The binder covers a patch of helices and loops on a DNA-binding response regulator from Pararobbsia. Aromatic side chains cluster on one side of this surface, and beside them lie a polar pocket at the start of a helix and a pair of arginines.

Target sequence: MATLLVVESDPTFGAPLAHALTRHGHRVTWQQDGIEGRAMALSGTHELIAIGRLNPGLDSLDMLDAIRAAALQTPVALLGDDDLERRIRALRAGADDYVVKPFHTDEVIARFEVVLRRRPDAAFALRETTLRVGPLELDLLNRTIRCENRMEPLQPTEFRLMEYMMRHAGQTLTRTRLFEAVWGYHFNPGTNIVDVHVGQLRKKIKGLVAHPLLKTIRGSGYAFG

Starting design, a helical minibinder of 63 residues: SLTQFEIDDALQARFEALFRRYGPKFDEEDNKLVMRIQSAIDNYKDPAEVLALMAELARRNSQ

The structures and all effects on binding described here are computed by a predictive model, not measured. Mutations are always in the binder, and every residue numbered above 63 belongs to the target. Each mutant is built on, and compared with, the best design so far, which at first is the starting design.

Asp42Gly removes a side chain from the binder's second helix. The aspartate rests against target Gln155 and hydrogen bonds to His197 and to both the backbone and side chain of Thr157. Predicted affinity is lower. The mutant has no reliable placement on the target, probably because glycine cannot supply those side-chain bonds and also tends to loosen a helix.

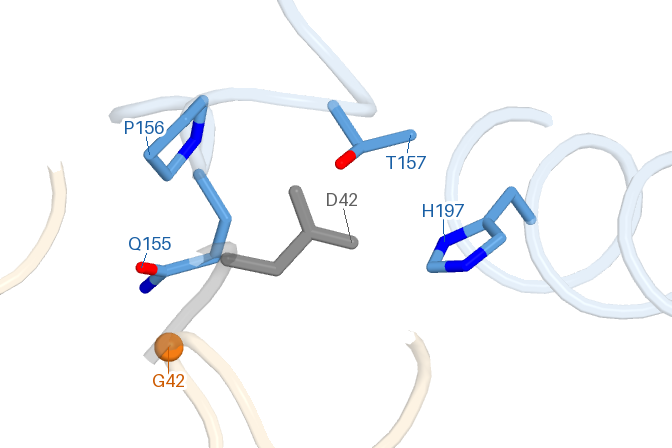
Asp42Gly, with the old side chain in gray, the new residue in orange and target Gln155, Pro156, Thr157 and His197 in blue. These views use one predicted model apiece and draw its polar contacts as dashes; the description keeps to bonds found in a majority of the models.

Leu2Tyr and Gln38Met come together. Leu2, in the first helix, has no regular partner on the target, while Gln38, in the second, hydrogen bonds to Thr157 and Trp183 and lies against Ile193. The pair lowers predicted affinity and leaves the binding position uncertain. Methionine lacks glutamine's hydrogen-bonding amide, a plausible cost, though either mutation could be responsible.

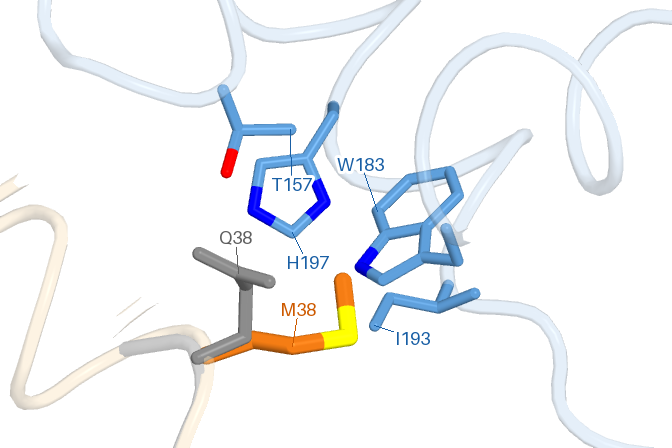
Gln38Met, overlaid on the earlier pose, with target Thr157, Trp183, Ile193 and His197.

Glu6Ser and Glu16His replace two acids in the first helix. Glu6 makes no consistent contact, and Glu16 leans on target Trp183. Predicted affinity is about the same, and neither mutation is kept. His16 still meets Trp183, while binder Ser6 and Ile7 reach target Leu91 without evident net benefit.

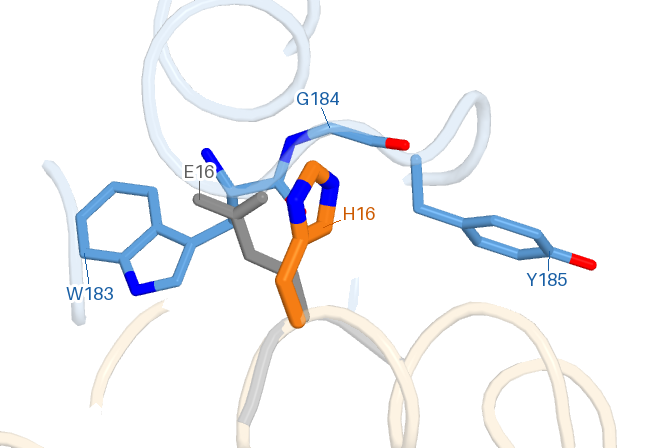
Glu16His, with the old binder overlaid on the new pose, near target Trp183, Gly184 and Tyr185.

Phe5Leu and Glu6Leu alter neighbors in the first helix, of which only Phe5 sits steadily on the target, against Asn142 and Arg143. This mutant has lower predicted affinity and no well-defined complex. Leucine may cover the arginine less well than a flat ring does, but its effect cannot be separated from the change at position 6.

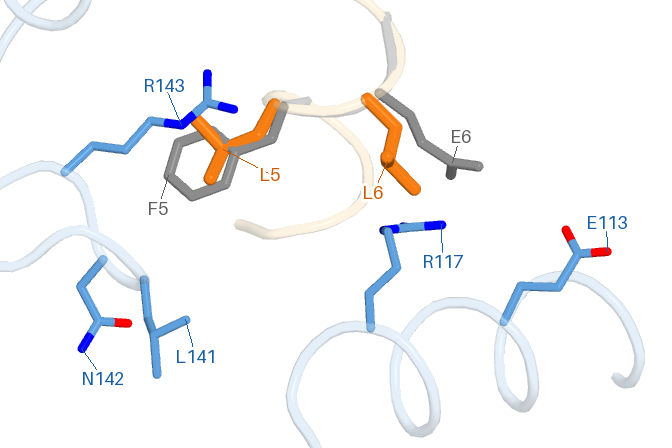
Phe5Leu and Glu6Leu, overlaid on the earlier pose, with target Glu113, Arg117, Asn142 and Arg143.

Asp9Trp replaces the first-helix residue that forms a salt bridge with target Arg143. Predicted affinity comes out lower. No dependable arrangement emerges, which would fit the exchange of a charge pair for a bulky neutral ring.

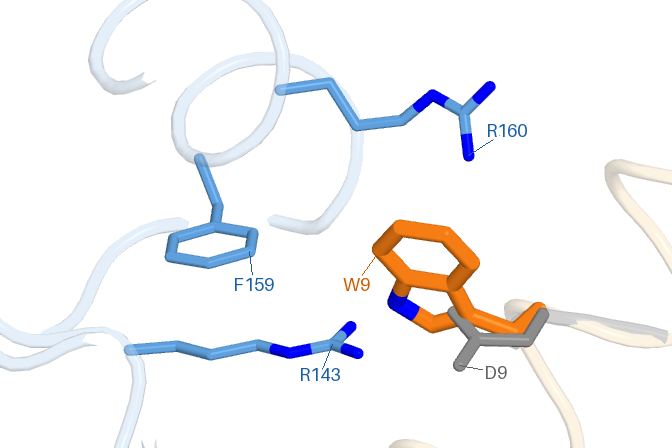
Asp9Trp, overlaid on the earlier pose, with target Arg143, Phe159 and Arg160.

Asp9Leu swaps the same partner of Arg143 for a nonpolar side chain nearer its own size. Again predicted affinity is lower, and the binder's placement is unresolved. Since leucine and tryptophan both do worse, the missing charge is a likelier cause than bulk alone.

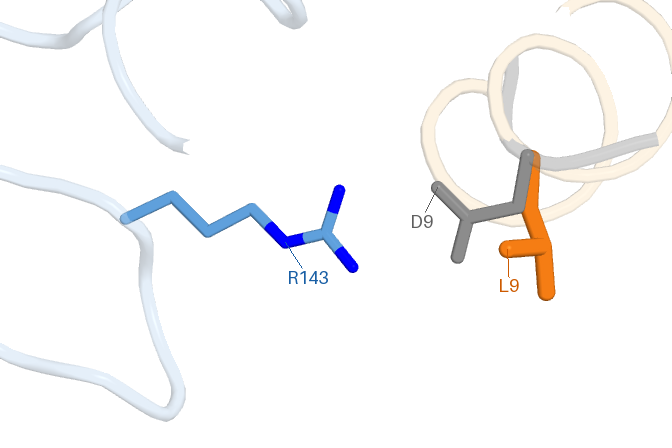
Asp9Leu, overlaid on the earlier pose, beside target Arg143.

Glu6Trp puts a large aromatic group where the glutamate has no lasting contact. The result is lower predicted affinity, with no trustworthy model of the complex. The known contacts do not explain the loss.

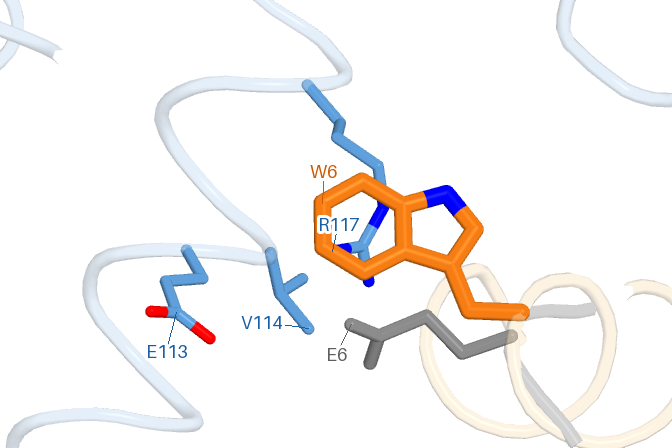
Glu6Trp, overlaid on the earlier pose, with target Glu113, Val114 and Arg117.

Gln38Tyr changes only the glutamine that bridges target Thr157 and Trp183. Predicted affinity is lower, and the mutant finds no clear seat. Like methionine, tyrosine probably cannot reproduce the amide's hydrogen bonds in this space.

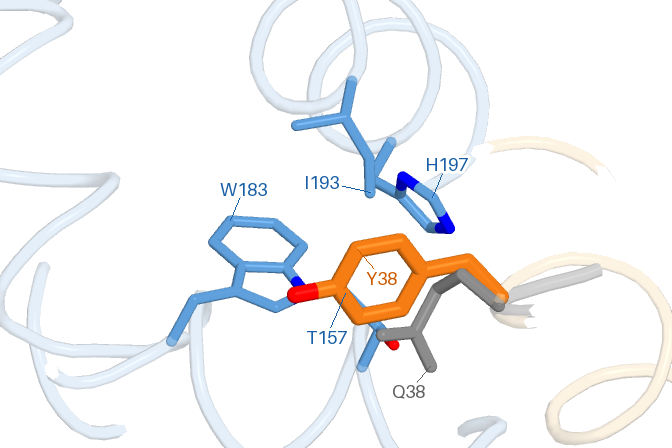
Gln38Tyr, overlaid on the earlier pose, among target Thr157, Trp183, Ile193 and His197.

Phe19Glu is paired with Asp42Tyr. Phe19, in the first helix, nestles against target Phe179, Trp183 and Tyr185, and Asp42 bonds to Thr157 and His197. Together the mutations lower predicted affinity, and no new contacts can be assigned. A charge in the aromatic cluster and a large ring in the polar pocket could each be costly.

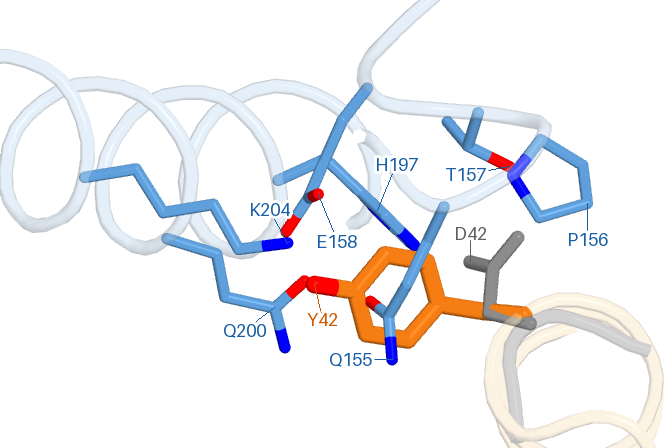
Asp42Tyr, overlaid on the earlier pose, with target Gln155, Thr157, Glu158 and His197.

Leu2Val shortens a residue near the binder's N-terminus that has no stable hold on the target. Predicted affinity is lower, with the binding mode in doubt. Contacts offer no explanation, although branched valine is generally less suited to helices than leucine.

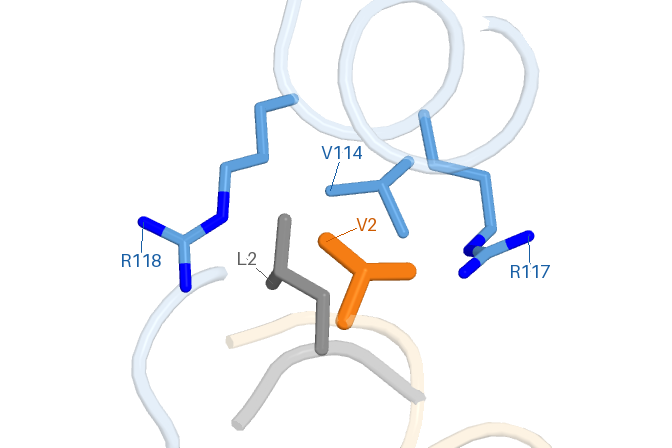
Leu2Val, overlaid on the earlier pose, near target Val114, Arg117 and Arg118.

Glu6Arg reverses the charge of the unengaged glutamate, while Ile41Val trims a second-helix residue lying on target Pro156. Lower predicted affinity follows, without a settled complex. Poorer coverage of the proline or repulsion from nearby target arginines might contribute, but neither mutation is tested alone.

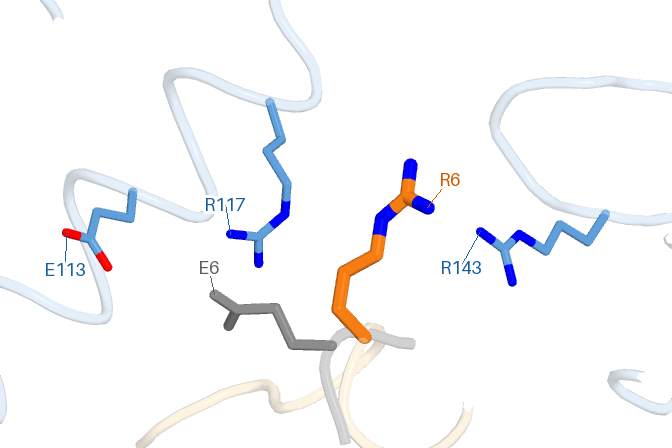
Glu6Arg, overlaid on the earlier pose, with target Glu113, Arg117 and Arg143.

Asp42Tyr now appears by itself, replacing the hydrogen-bond partner of target Thr157 and His197. It is enough to lower predicted affinity, and the binder cannot be placed with confidence. Taken with the glycine mutant, this suggests that the pocket needs a compact polar side chain.

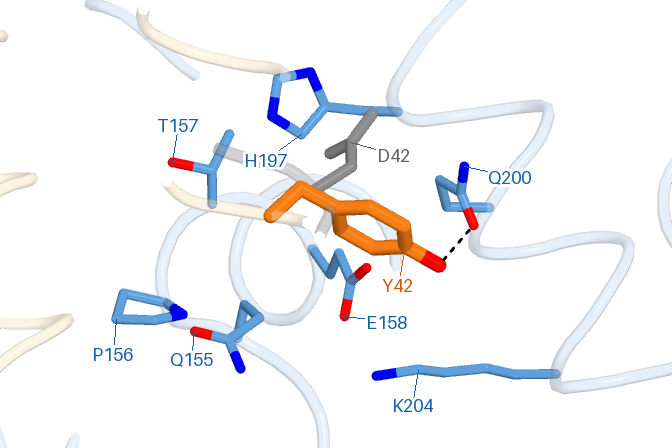
Asp42Tyr with target Gln155, Thr157, His197, Gln200 and Lys204.

Glu6Gln neutralizes the unengaged glutamate, and Tyr44Trp enlarges a loop residue that rests on target Pro156. Predicted affinity is higher, making this the best design so far, and both mutations carry forward. Gln6 lies against target Leu91 and hydrogen bonds to the backbone of Asp96, while Trp44 covers both Gln155 and Pro156. Binder Thr3 and Ile7 also reach Leu91, and binder Arg14 forms a salt bridge with Asp82. The broader footprint probably helps, though neither mutation can take sole credit.

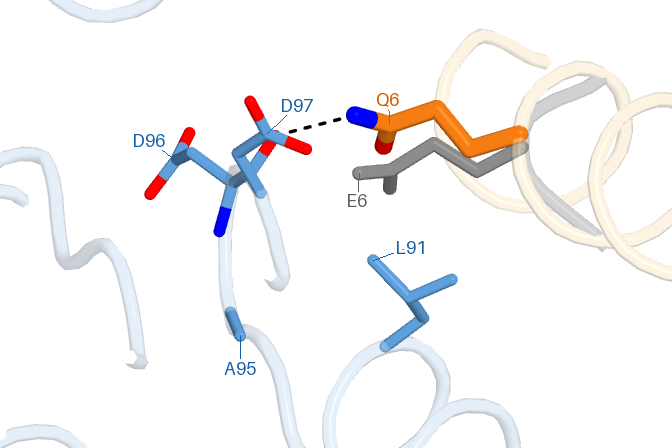
Glu6Gln, with the old binder overlaid on the new pose, near target Leu91, Ala95, Asp96 and Asp97.

Ala10Asp and Met35Thr affect the first and second helices. In the best design so far, Ala10 touches target Arg87 and Met35 lies on Ile193. Predicted affinity is much lower, and no convincing complex remains. Aspartate may not fit the space that alanine occupies, even beside an arginine, and threonine may be too short and polar to cover Ile193. Their shares of the loss are unknown.

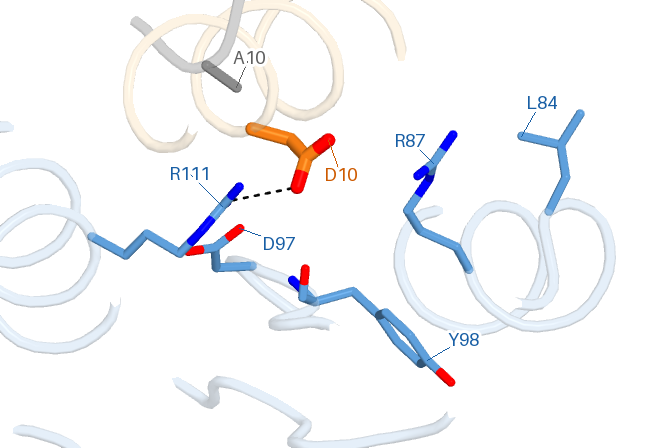
Ala10Asp with target Leu84, Arg87, Asp97, Tyr98 and Arg111.

Glu16Gln takes the charge from a residue that now forms a salt bridge with target Arg160 and lies against Trp183 and Gly184. Predicted affinity is much higher, and the mutation joins the best design so far. Gln16 keeps that packing and trades the salt bridge for a hydrogen bond to the backbone of Val182. Elsewhere, binder Phe26 and Asn31 gain contact with target Pro189, while Arg14 loses its bridge to Asp82. An amide can donate a hydrogen bond to a backbone carbonyl, which a carboxylate cannot, and this likely underlies the gain. Histidine, tried earlier alongside Glu6Ser, shows no such bond.

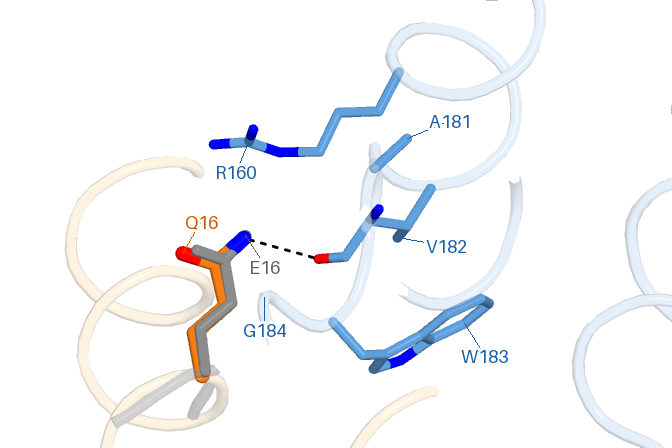
Glu16Gln with target Arg160, Val182, Trp183 and Gly184.

Phe15Leu and Asp42Asn change a first-helix ring that rests on target Trp183 and the aspartate bonded to Thr157 and His197. This combination has lower predicted affinity and is dropped. Leu15 only grazes Trp183. Asn42 holds on to Thr157 but loses the hydrogen bonds to His197 and Gln155. Binder Gln38 and Asn31 also lose their packing against Ile193 and Pro189 respectively, while Thr3 reaches target Arg92. Thinner coverage of Trp183 is a plausible cause, though it is not isolated.

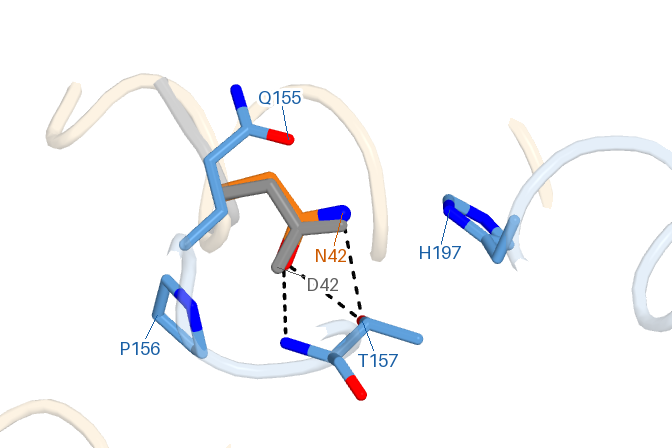
Asp42Asn with target Gln155, Pro156, Thr157 and His197.

Gln12Met accompanies the same Asp42Asn mutation in the polar pocket. Gln12, in the first helix, lies along target Arg160 and hydrogen bonds to the backbone of Val182. Predicted affinity is essentially unchanged, so the best design so far stands. Met12 retains only the Arg160 contact, and Asn42 bonds to both Thr157 and His197. Binder Met35 gains Val196 and Thr3 gains Arg92, but Gln38 now touches Thr157 without a hydrogen bond and Asn31 loses its packing against Pro189. These gains and losses may cancel.

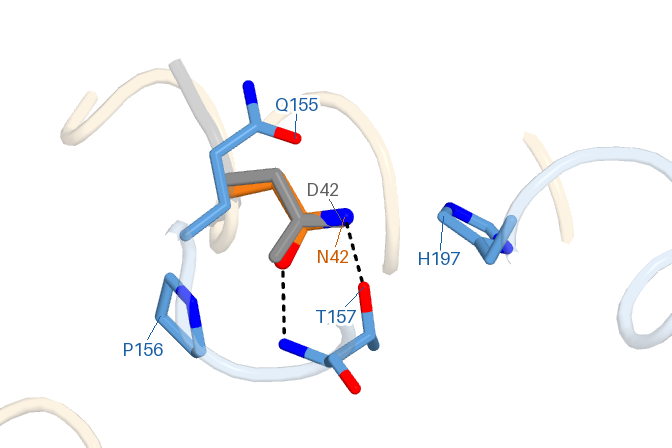
Asp42Asn beside target Gln155, Pro156, Thr157 and His197.

Pro24Ala is combined with Asp42Asn. Pro24 sits at the end of the first helix against target Tyr185, and Asp42 bonds to Thr157 and His197. Predicted affinity is higher, and both mutations are kept. Ala24 only brushes Tyr185 and Phe187, while Asn42 preserves the bonds to Thr157 and His197, though its backbone no longer bonds to Gln155. Binder Thr3 again reaches Arg92, and Asn31 loses its packing against Pro189. The contacts do not clearly explain the gain. Alanine may relax the end of the helix, but neither mutation is tested alone.

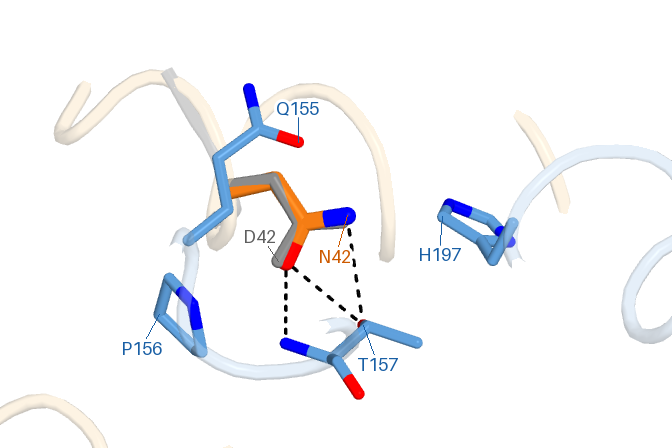
Asp42Asn among target Gln155, Pro156, Thr157 and His197.

The best design overall carries Glu6Gln, Glu16Gln, Pro24Ala, Asp42Asn and Tyr44Trp. Its predicted affinity is much higher than that of the starting design, and its interface is modelled with confidence.

Final sequence: SLTQFQIDDALQARFQALFRRYGAKFDEEDNKLVMRIQSAINNWKDPAEVLALMAELARRNSQ

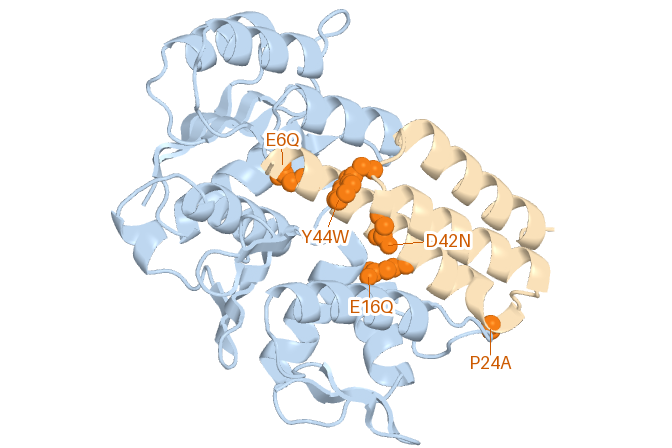
The whole final complex, with the target in pale blue, the binder in pale orange and the side chains that differ from the start as orange spheres.

On this target, the predictions favor a binder that surrounds Trp183 with aromatic packing and neutral hydrogen bonds. Binder Phe15 and Phe19 supply the rings, Gln38 bridges Trp183 and Thr157, and Gln16 bonds to the backbone of Val182. Glutamine in place of glutamate at position 16 is the clearest single gain. Position 42 suits a short polar side chain, aspartate or asparagine, that reaches Thr157 and His197, and position 9 suits an acid facing Arg143.

With less certainty, because the evidence comes from paired mutations, the predictions favor Gln6 beside target Leu91 and Asp96, Ile41 and Trp44 over Pro156, Met35 on Ile193, Phe5 against Arg143, and alanine at position 24. They argue against glycine or tyrosine at 42, tyrosine at 38, nonpolar residues at 9, tryptophan at 6 and valine at 2. Acids at 10 or 19 and smaller side chains at 15 or 35 appear only in pairs, but each of those pairs lowers predicted affinity, so they too are best avoided.